The starting design is a minibinder of 91 residues, modelled against a thioesterase domain-containing protein from Petrosaviidae, a member of a broad class of enzymes that cleave thioester bonds. The target sequence, which may be one domain of the full protein, and the starting binder sequence are as follows.

Target: MATPSEQQQQVCVAKTKGFFERLGQPIPIAAELPGFYSDLLRSCLKADRIECGRIICSFVVNHAFTNHYNTLHGGAVGCLADAVTMACAKSVAGDVELFVGETSTAYLSASRMNEEVEIDGRVVRKGRRVIVTSVEFRIKKTRRLLYTNHSTLYIMPAAKL

Starting design: GKLRVLGVVAFRLERGYAKISMIVLLEDPKKELQMTRLIDPSKSVDEIVEEILKRNKKALERLFGKEMDYEEVLEELREEMKKVLEKFLNS

A model of the two together, with the target as the first chain:
């Protein structure tokens, strides 16, 4: 039997699952022109674990997202971190309006074409108006740390119902 | 390794905020920190720099590792960030 707090956590997790399902939704023809890259990238994320405050995804580096050095494009890393960050925030705060105040991404090591990358996102802190997240990218097989991201999100006051 | 700080001042947003993007590059080993932050441009450059250093302390520690004089690198970062912010906020 779920307590009221557990019921709210279940609702947040359910909304987070919906967020990932919508990442694969069909894109209108007009949106398939400029901007298509970020939507295609997000559709390649696979959510492996969705829990309150913890989101783990997988991503296989493919040709569409590599630079001419055959490593994962820096912009793609940013987009992936942002997607997992937003999923983390929704898993603890639900469907509230969120606003990124700061995001920092450290590029420690490159990932190459065909490598499977684990993206492990966590809520580090949740306050009344702020959520702090941490995202780590690792080669799934070797656990080699590739990138880290830390973001601070602000929760906009909800309009009254 | 050698540090370089690059900055890009983004377009001003609603309510007078600015979006600042900055890159800290390390050479040998090659590592990079990319950061985007909403700043209040009425704050002093010193305040903005210290907030950036404080918020990124863990990432900076990972980037510098055991191979660098951390205290001297922090001071170099502080000075380079001040130069970049002053240049881009005044352009």
């Amino acid at each position: 039997m779920a307590t009221p707090s557990e019921q709210q956590q279940q609702v947040c997790v359910a909304k987070t699952k919906g967020f990932f399902e919508r990442l694969g939704q069909p894109i209108p023809i007009a949106a398939e022109l400029p901007g298509f890259y970020s939507d295609l990238l997000r559709s390649c994320l696979k959510a492996d674990r969705i829990e309150c405050g913890r989101i783990i995804c997988s991503f296989v580096v493919n040709h569409a997202f590599t630079n001419h050095y055959n490593t994962l494009h820096g912009g793609a890393v940013g987009c992936l971190a942002d997607a997992v960050t937003m999923a983390c925030a929704k898993s603890v705060a639900g469907d509230v309006e969120l606003f990124v105040g700061e995001t920092s991404t450290a590029y420690l090591s490159a990932s190459r074409m065909n490598e499977e990358v684990e993206i492990d996102g966590r809520v580090v802190r949740k306050g009344r108006r702020v959520i702090v997240t941490s995202v780590e990218f690792r080669i799934k097989k070797t656990r080699r740390l590739l990138y880290t991201n830390h973001s601070t999100l602000y929760i906009m006051p909800a309009a009254k119902l | 390794g050698k540090l370089r700080v690059l900055g890009v001042v983004a377009f001003r947003l609603e309510r007078g905020y600015a979006k600042i993007s900055m890159i800290v590059l390390l050479e040998d080993p090659k590592k990079e920190l990319q950061m985007t932050r909403l700043i209040d441009p009425s704050k002093s450059v010193d305040e903005i720099v210290e907030e950036i250093l404080k918020r990124n302390k863990k990432a900076l520690e990972r980037l510098f590792g055991k191979e660098m004089d951390y205290e001297e690198v922090l001071e170099e970062l502080r000075e380079e960030m001040k130069k970049v912010l002053e240049k881009f906020l005044n352009s």

Every pose and every outcome described here is computed from modelled structures, not measured at the bench, so each statement about binding is a prediction. In the starting pose, the binder's third strand lies antiparallel to a target strand running from Phe99 to Tyr107. Backbone hydrogen bonds pair binder Glu32, Gln34, Thr36 and Leu38 with target Tyr107, Thr105, Thr103 and Gly101. Between them, binder Leu33 rests on target Ala106 and Met35 on target Ser104. The binder's first helix covers the same strand: Arg55 and Asn56 reach target Glu102, with further hydrogen bonds to Thr152 and Ser104 respectively, while Leu63 sits against target Leu108, as does Lys31 from a loop.

The first variant, L6K/E32W/R37Q, changes three binder residues. Leu6 has no steady contact; Glu32 pairs with target Tyr107 through its backbone and also packs against it; Arg37 forms a salt bridge with target Glu102. Of the two designs, the variant is predicted to be the better binder, by a large margin, and all three edits carry forward. Trp32 keeps both contacts with Tyr107, while Gln37 makes only slight contact with Gly101 and Glu102. Binder Lys19 now packs on target Phe99 and Gly101 and hydrogen-bonds to the backbone of Val100. The broad aromatic face of Trp32 may suit Tyr107, but the three edits are not separated here.

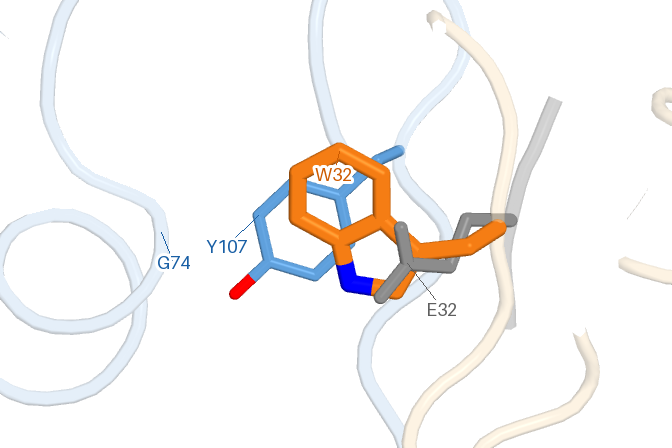
Close-up of E32W, with the old side chain gray, the new one orange and target residues Gly74 and Tyr107 blue. In every panel, a dashed line is a polar contact in that particular model; a bond that most other predictions lack is treated as absent in the text.

The next variant, W32E, reverses one of those edits, replacing the tryptophan that packs on target Tyr107. Bottom line on W32E: much poorer predicted binding, so Trp32 stays. The model no longer gives a trustworthy placement of the binder. Because this edit stands alone, it ties much of the current lead's predicted advantage to Trp32, probably through the aromatic surface that glutamate lacks.

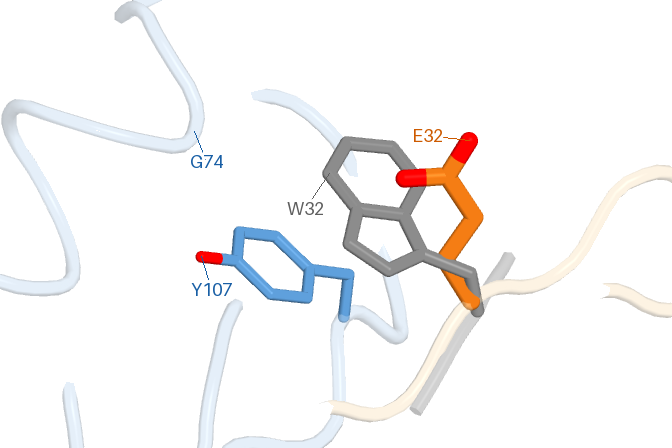
Close-up of W32E, laid onto the earlier design's pose, near target Gly74 and Tyr107.

K58R/L63R alters two residues of the binder's helix. Lys58 has no steady contact, whereas Leu63 packs on target Leu108. Against the current lead, the variant loses heavily on predicted affinity, and neither edit is kept. Its pose is unreliable too. A charged arginine is probably a poor replacement for leucine beside the greasy Leu108, though the pair of edits leaves the blame unassigned.

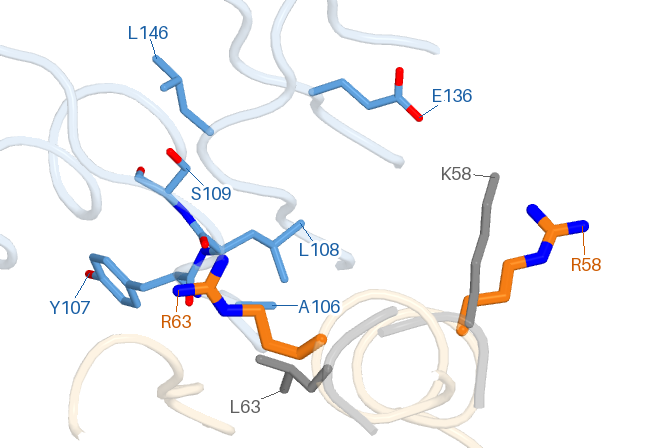
Close-up of L63R and K58R, laid onto the earlier design's pose, near target Leu108, Glu136 and neighbouring residues.

K19E acts on the lysine in the binder's second strand that packs on target Phe99 and Gly101 and hydrogen-bonds to the backbone of Val100. The variant probably binds much less strongly, and Lys19 is retained. Glu19 holds none of those contacts steadily. The shorter side chain with the opposite charge is the likely cause.

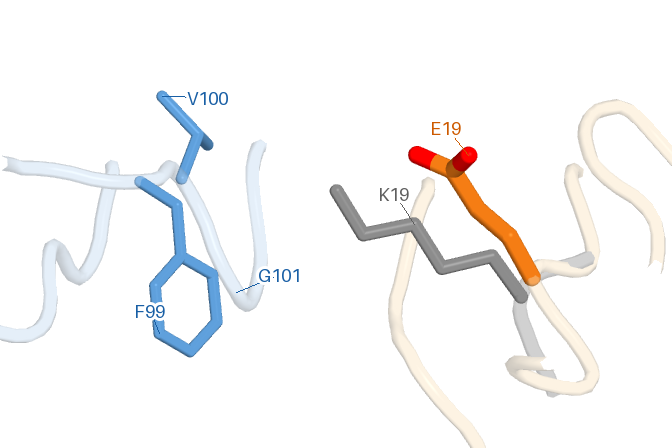
Close-up of K19E beside target Phe99, Val100 and Gly101.

K19D/T36D returns to Lys19 and adds Thr36, whose backbone pairs with target Thr103. With this variant, predicted binding is expected to fall far below that of the current lead, which stands unchanged. No dependable pose remains. Aspartate at 19 again replaces a long, positive side chain with a short, negative one, which probably contributes; the share due to T36D is unknown.

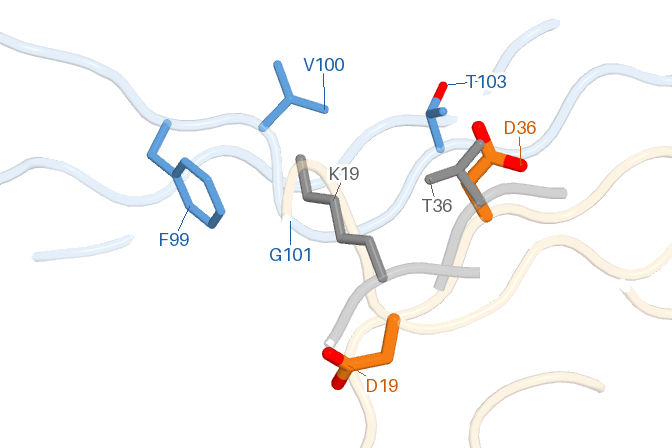
Close-up of T36D and K19D near target Phe99, Val100, Gly101 and Thr103.

L13M/Q34L pairs an edit at Leu13, which lightly brushes target Phe99, with one at Gln34, whose backbone bonds to target Thr105. Of the two designs, the current lead is the better predicted binder, by a clear but not extreme margin, so both edits are dropped. Met13 loses the light contact, while Leu34 keeps the backbone bond. These small differences do not explain the result.

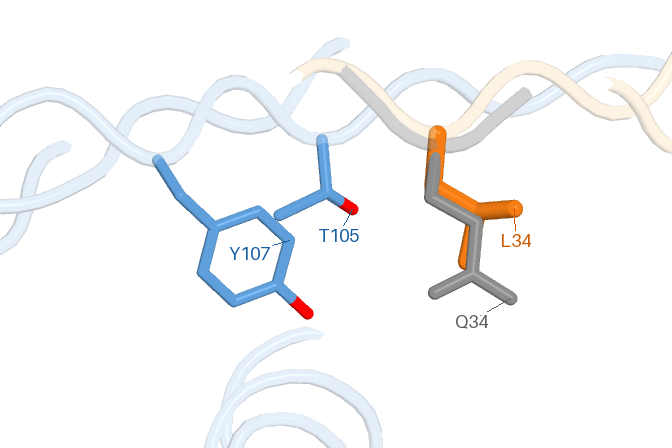
Close-up of Q34L near target Thr105 and Tyr107.

L13M/T36V/L63F touches three positions already described: Leu13 near target Phe99, Thr36 paired with Thr103, and Leu63 against Leu108. Bottom line on the trio: predicted binding is much poorer, and the current lead remains. Val36 keeps its backbone bond and packs on Thr103, and Phe63 still meets Leu108, but Lys19 loses its packing on Phe99 and Gly101. That loss may matter, though no single edit can be held responsible.

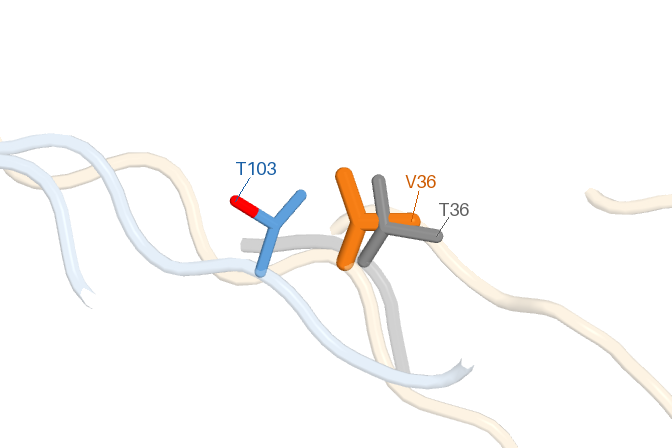
Close-up of T36V beside target Thr103.

L13P/K19V/K31F changes Leu13, Lys19 and the loop residue Lys31, which packs on target Leu108. Against the current lead, this variant loses by a wide margin on predicted affinity, and none of the edits is adopted. The binder's placement becomes uncertain. Valine at 19 has neither the length nor the charge of lysine, a plausible part of the problem.

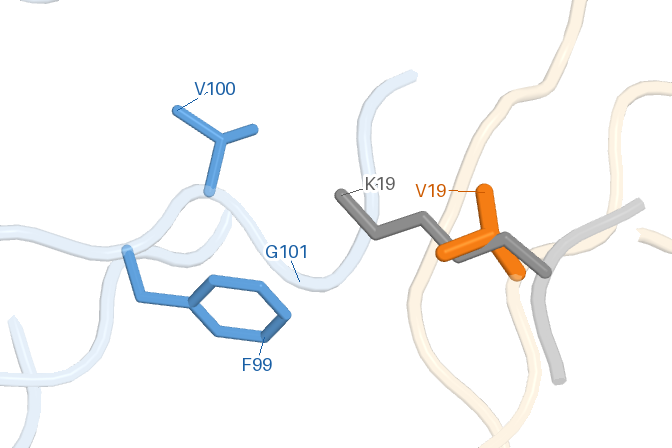
Close-up of K19V, laid onto the earlier design's pose, near target Phe99, Val100 and Gly101.

Q34F/M35E changes neighbours on the pairing strand: Gln34, backbone-bonded to target Thr105, and Met35, lightly touching Thr103 and Ser104. The variant probably binds much less strongly, leaving the current lead in place. The pose cannot be trusted, so specific replacement contacts cannot be read. One edit adds aromatic bulk and the other a negative charge; their effects are not separable.

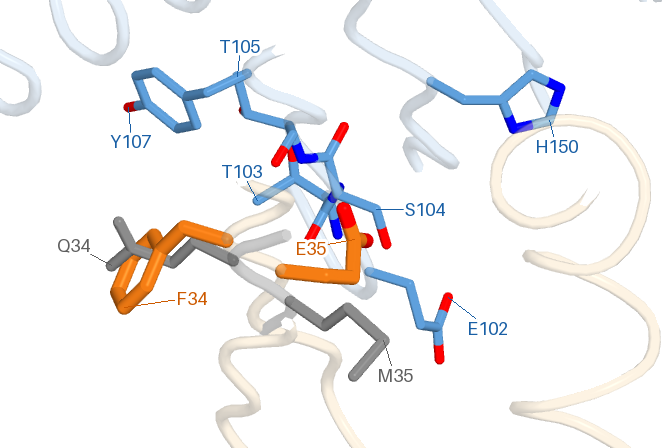
Close-up of Q34F and M35E, laid onto the earlier design's pose, near target Thr103, Ser104, Thr105 and neighbouring residues.

Q34M/N56R combines Gln34 with Asn56, which hydrogen-bonds to target Ser104. Predicted binding is expected to drop far below the current lead, and both edits are discarded. Met34 preserves the backbone bond, and binder Arg55 and Arg56 both form salt bridges with target Glu102. Even so, the bond to Ser104 is gone, as is Lys19's packing on Gly101. Added charge pairing apparently does not make up for the other changes.

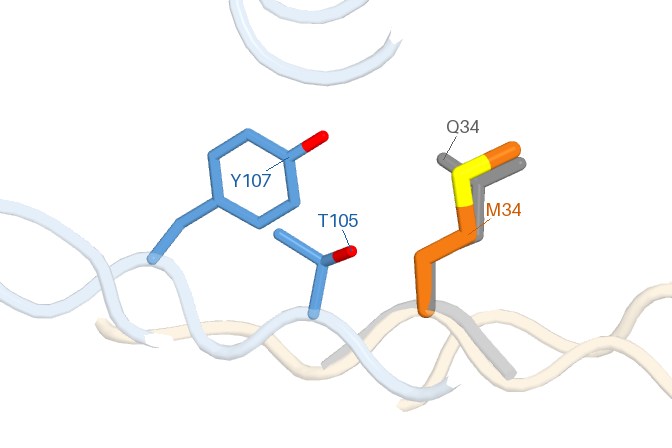
Close-up of Q34M near target Thr105 and Tyr107.

L13I/R55Q/R62I alters Leu13 and two helix arginines: Arg55 packs on target Glu102, while Arg62 packs on Leu108 and forms a salt bridge with Glu136. Of the two designs, the current lead is by far the better predicted binder, and it keeps its sequence. Gln55 still packs on Glu102, and Ile62 meets Leu108 and Thr148, but the salt bridge disappears along with Lys19's packing on Phe99 and Gly101. Losing positive charge may hurt here, although the edits remain entangled.

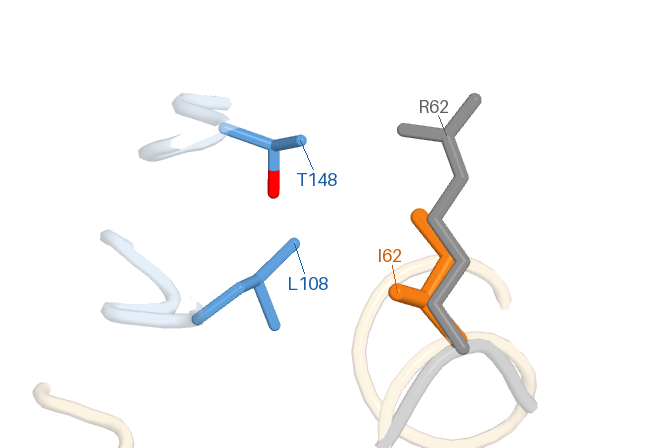
Close-up of R62I near target Leu108 and Thr148, with the old binder laid onto the new pose.

L33T/Q34V/N56F replaces Leu33, which packs on target Ala106, together with Gln34 and Asn56. Bottom line on these edits: much poorer predicted binding, with nothing carried forward. The pose shifts. Thr33 makes only light contacts, Val34 keeps its backbone bond to Thr105, and Phe56 finds no steady partner. A smaller, more polar residue at 33 and the lost polar contact at 56 are both possible contributors.

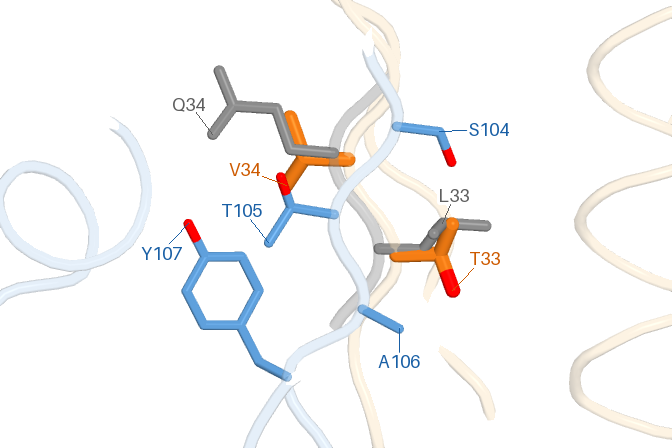
Close-up of Q34V and L33T near target Ser104, Thr105, Ala106 and Tyr107.

G7P is a single edit in the binder's first strand, where Gly7 has no steady contact with the target. Against the current lead, the variant wins plainly on predicted affinity and becomes the new lead, so Pro7 is carried forward. Pro7 does not touch the target either. The contacts offer no explanation; proline's more restricted backbone might steady the binder itself, but that is only a possibility.

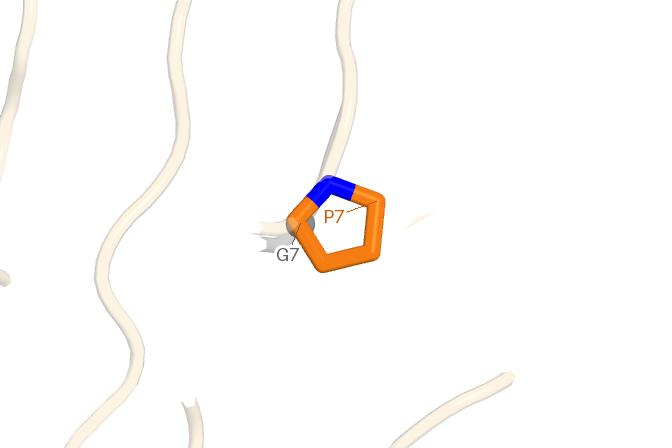
Close-up of G7P, with the old binder laid onto the new pose and no target residue near enough to draw.

K19N/N56M/A59S changes Lys19, now packing on target Phe99 and bonded to the Val100 backbone; Asn56, bonded to Ser104; and Ala59, lightly touching Ala106 and Thr148. The variant probably binds much less strongly, so the lead with Pro7 stands. Asn19 and Met56 have no steady contacts, although Ser59 gains a hydrogen bond to Ser104. The pose shifts, and binder Arg62 trades Leu108, Leu145 and Glu136 for His150. Lysine's missing length and charge offer one likely reason.

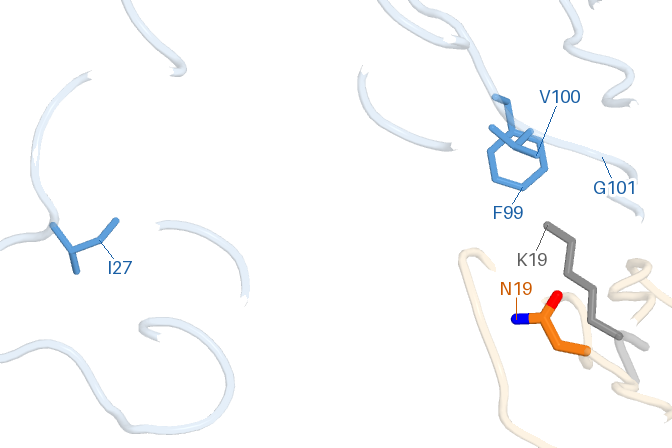
Close-up of K19N near target Ile27, Phe99, Val100 and Gly101.

V9P places a proline two residues beyond Pro7, at a valine with no steady target contact. Predicted binding is expected to decrease plainly relative to the current lead, and Val9 is restored. Pro9 also makes no steady contact, so the interface does not explain the loss. Evidently, a proline favored at one place in this strand is not favored throughout it.

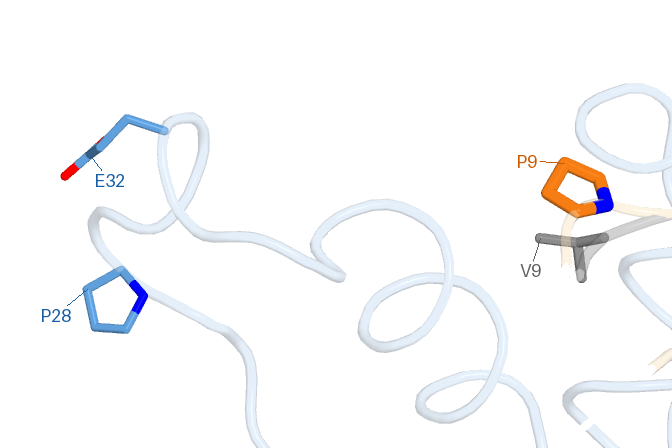
Close-up of V9P, with target Pro28 and Glu32 drawn.

L13F/E14M/R55N edits Leu13 and Glu14, neither of which now has a steady contact, and Arg55, which packs on target Glu102. Of the two designs, the current lead is the better predicted binder by a large margin, and it is unchanged. The model finds no reliable pose. Asparagine is shorter than arginine and uncharged, which may weaken the approach to Glu102, but the other edits could matter as well.

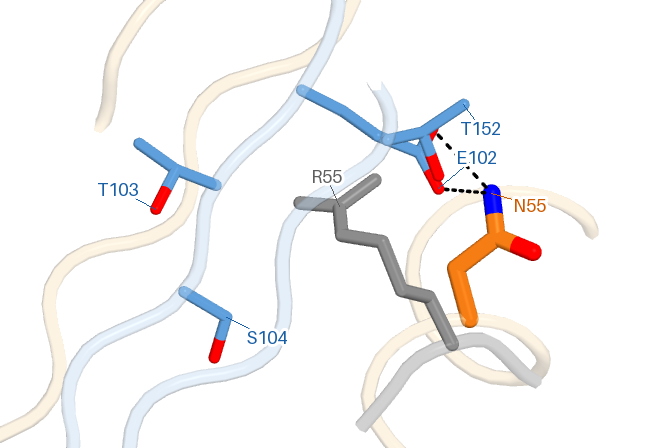
Close-up of R55N near target Glu102, Thr103, Ser104 and Thr152.

L63V is a lone, modest trim of the leucine that packs on target Leu108. Bottom line on L63V: much poorer predicted binding, and Leu63 is kept. Confidence in the pose is lost. Valine is also hydrophobic but smaller, so it probably fills the space beside Leu108 less well.

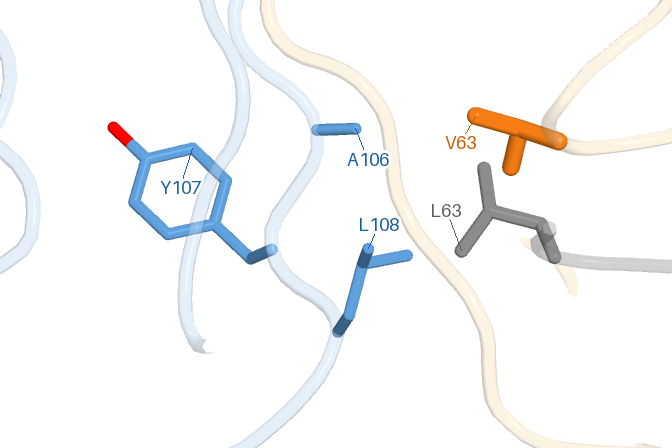
Close-up of L63V near target Ala106, Tyr107 and Leu108.

L26K/R55H joins a loop edit at Leu26, which has no steady contact, to one at Arg55, which packs on target Glu102. Against the current lead, the variant wins plainly on predicted affinity, and both edits carry forward. Lys26 still touches nothing steadily. His55 packs on Glu102 and Thr103 and hydrogen-bonds to Thr152, while Leu63 adds packing on Ala106. Binder Arg62 gives up its salt bridge with Glu136. A compact, polar aromatic ring may suit this mixed surface, though L26K could share the credit.

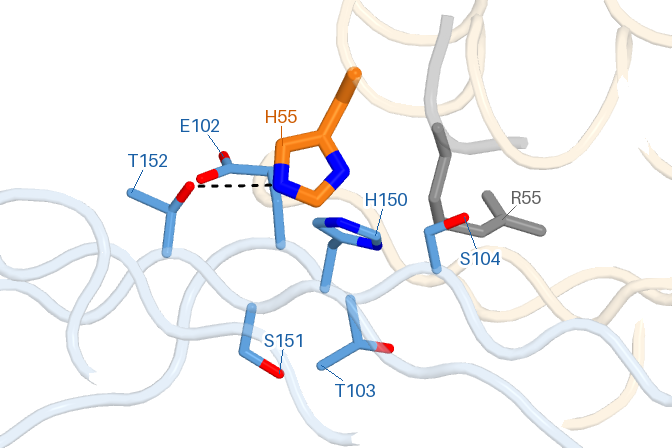
Close-up of R55H near target Glu102, Thr103, Ser104, Thr152 and neighbouring residues.

This last variant is the overall best. It differs from the starting design by L6K, G7P, L26K, E32W, R37Q and R55H, and its predicted binding is far better, with a confidently modelled interface.

Final design: GKLRVKPVVAFRLERGYAKISMIVLKEDPKKWLQMTQLIDPSKSVDEIVEEILKHNKKALERLFGKEMDYEEVLEELREEMKKVLEKFLNS

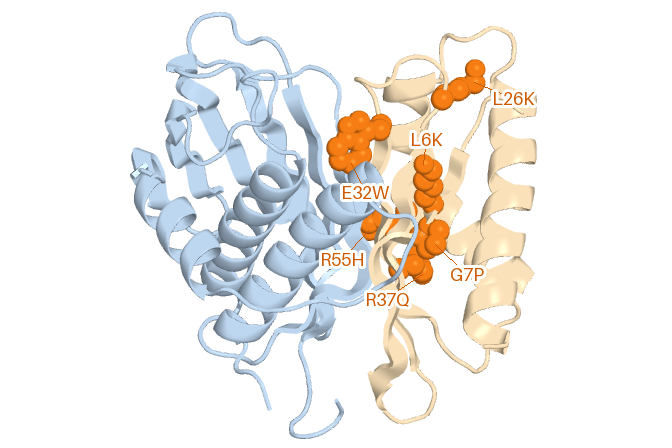
The whole final complex, with the target pale blue, the binder pale orange and the side chains that differ from the start shown as orange spheres.

What the predictions favor is a binder strand paired with target residues 101 to 107, held in place by a few well-matched side chains. At 32, a large aromatic beside Tyr107 is strongly preferred to glutamate. At 19, the long, positive lysine reaching the Val100 backbone is the safest choice: glutamate alone is costly, and aspartate, valine and asparagine all appear in losing combinations. At 63, leucine suits Leu108; valine alone loses heavily, and arginine and phenylalanine fail in company. Position 55 favors a polar side chain able to engage Glu102, with histidine the best seen, though never tested alone.

Other lessons are softer. Asn56, bonded to Ser104, and Gln34 are best left alone, since every replacement tried loses, but always alongside other edits. Preserving a backbone bond is not enough to rescue a variant. Negative charge near Val100 is best avoided, as is trimming the contact with Leu108. Finally, Pro7 helps and Pro9 hurts without either touching the target, a reminder that the visible contacts do not account for everything.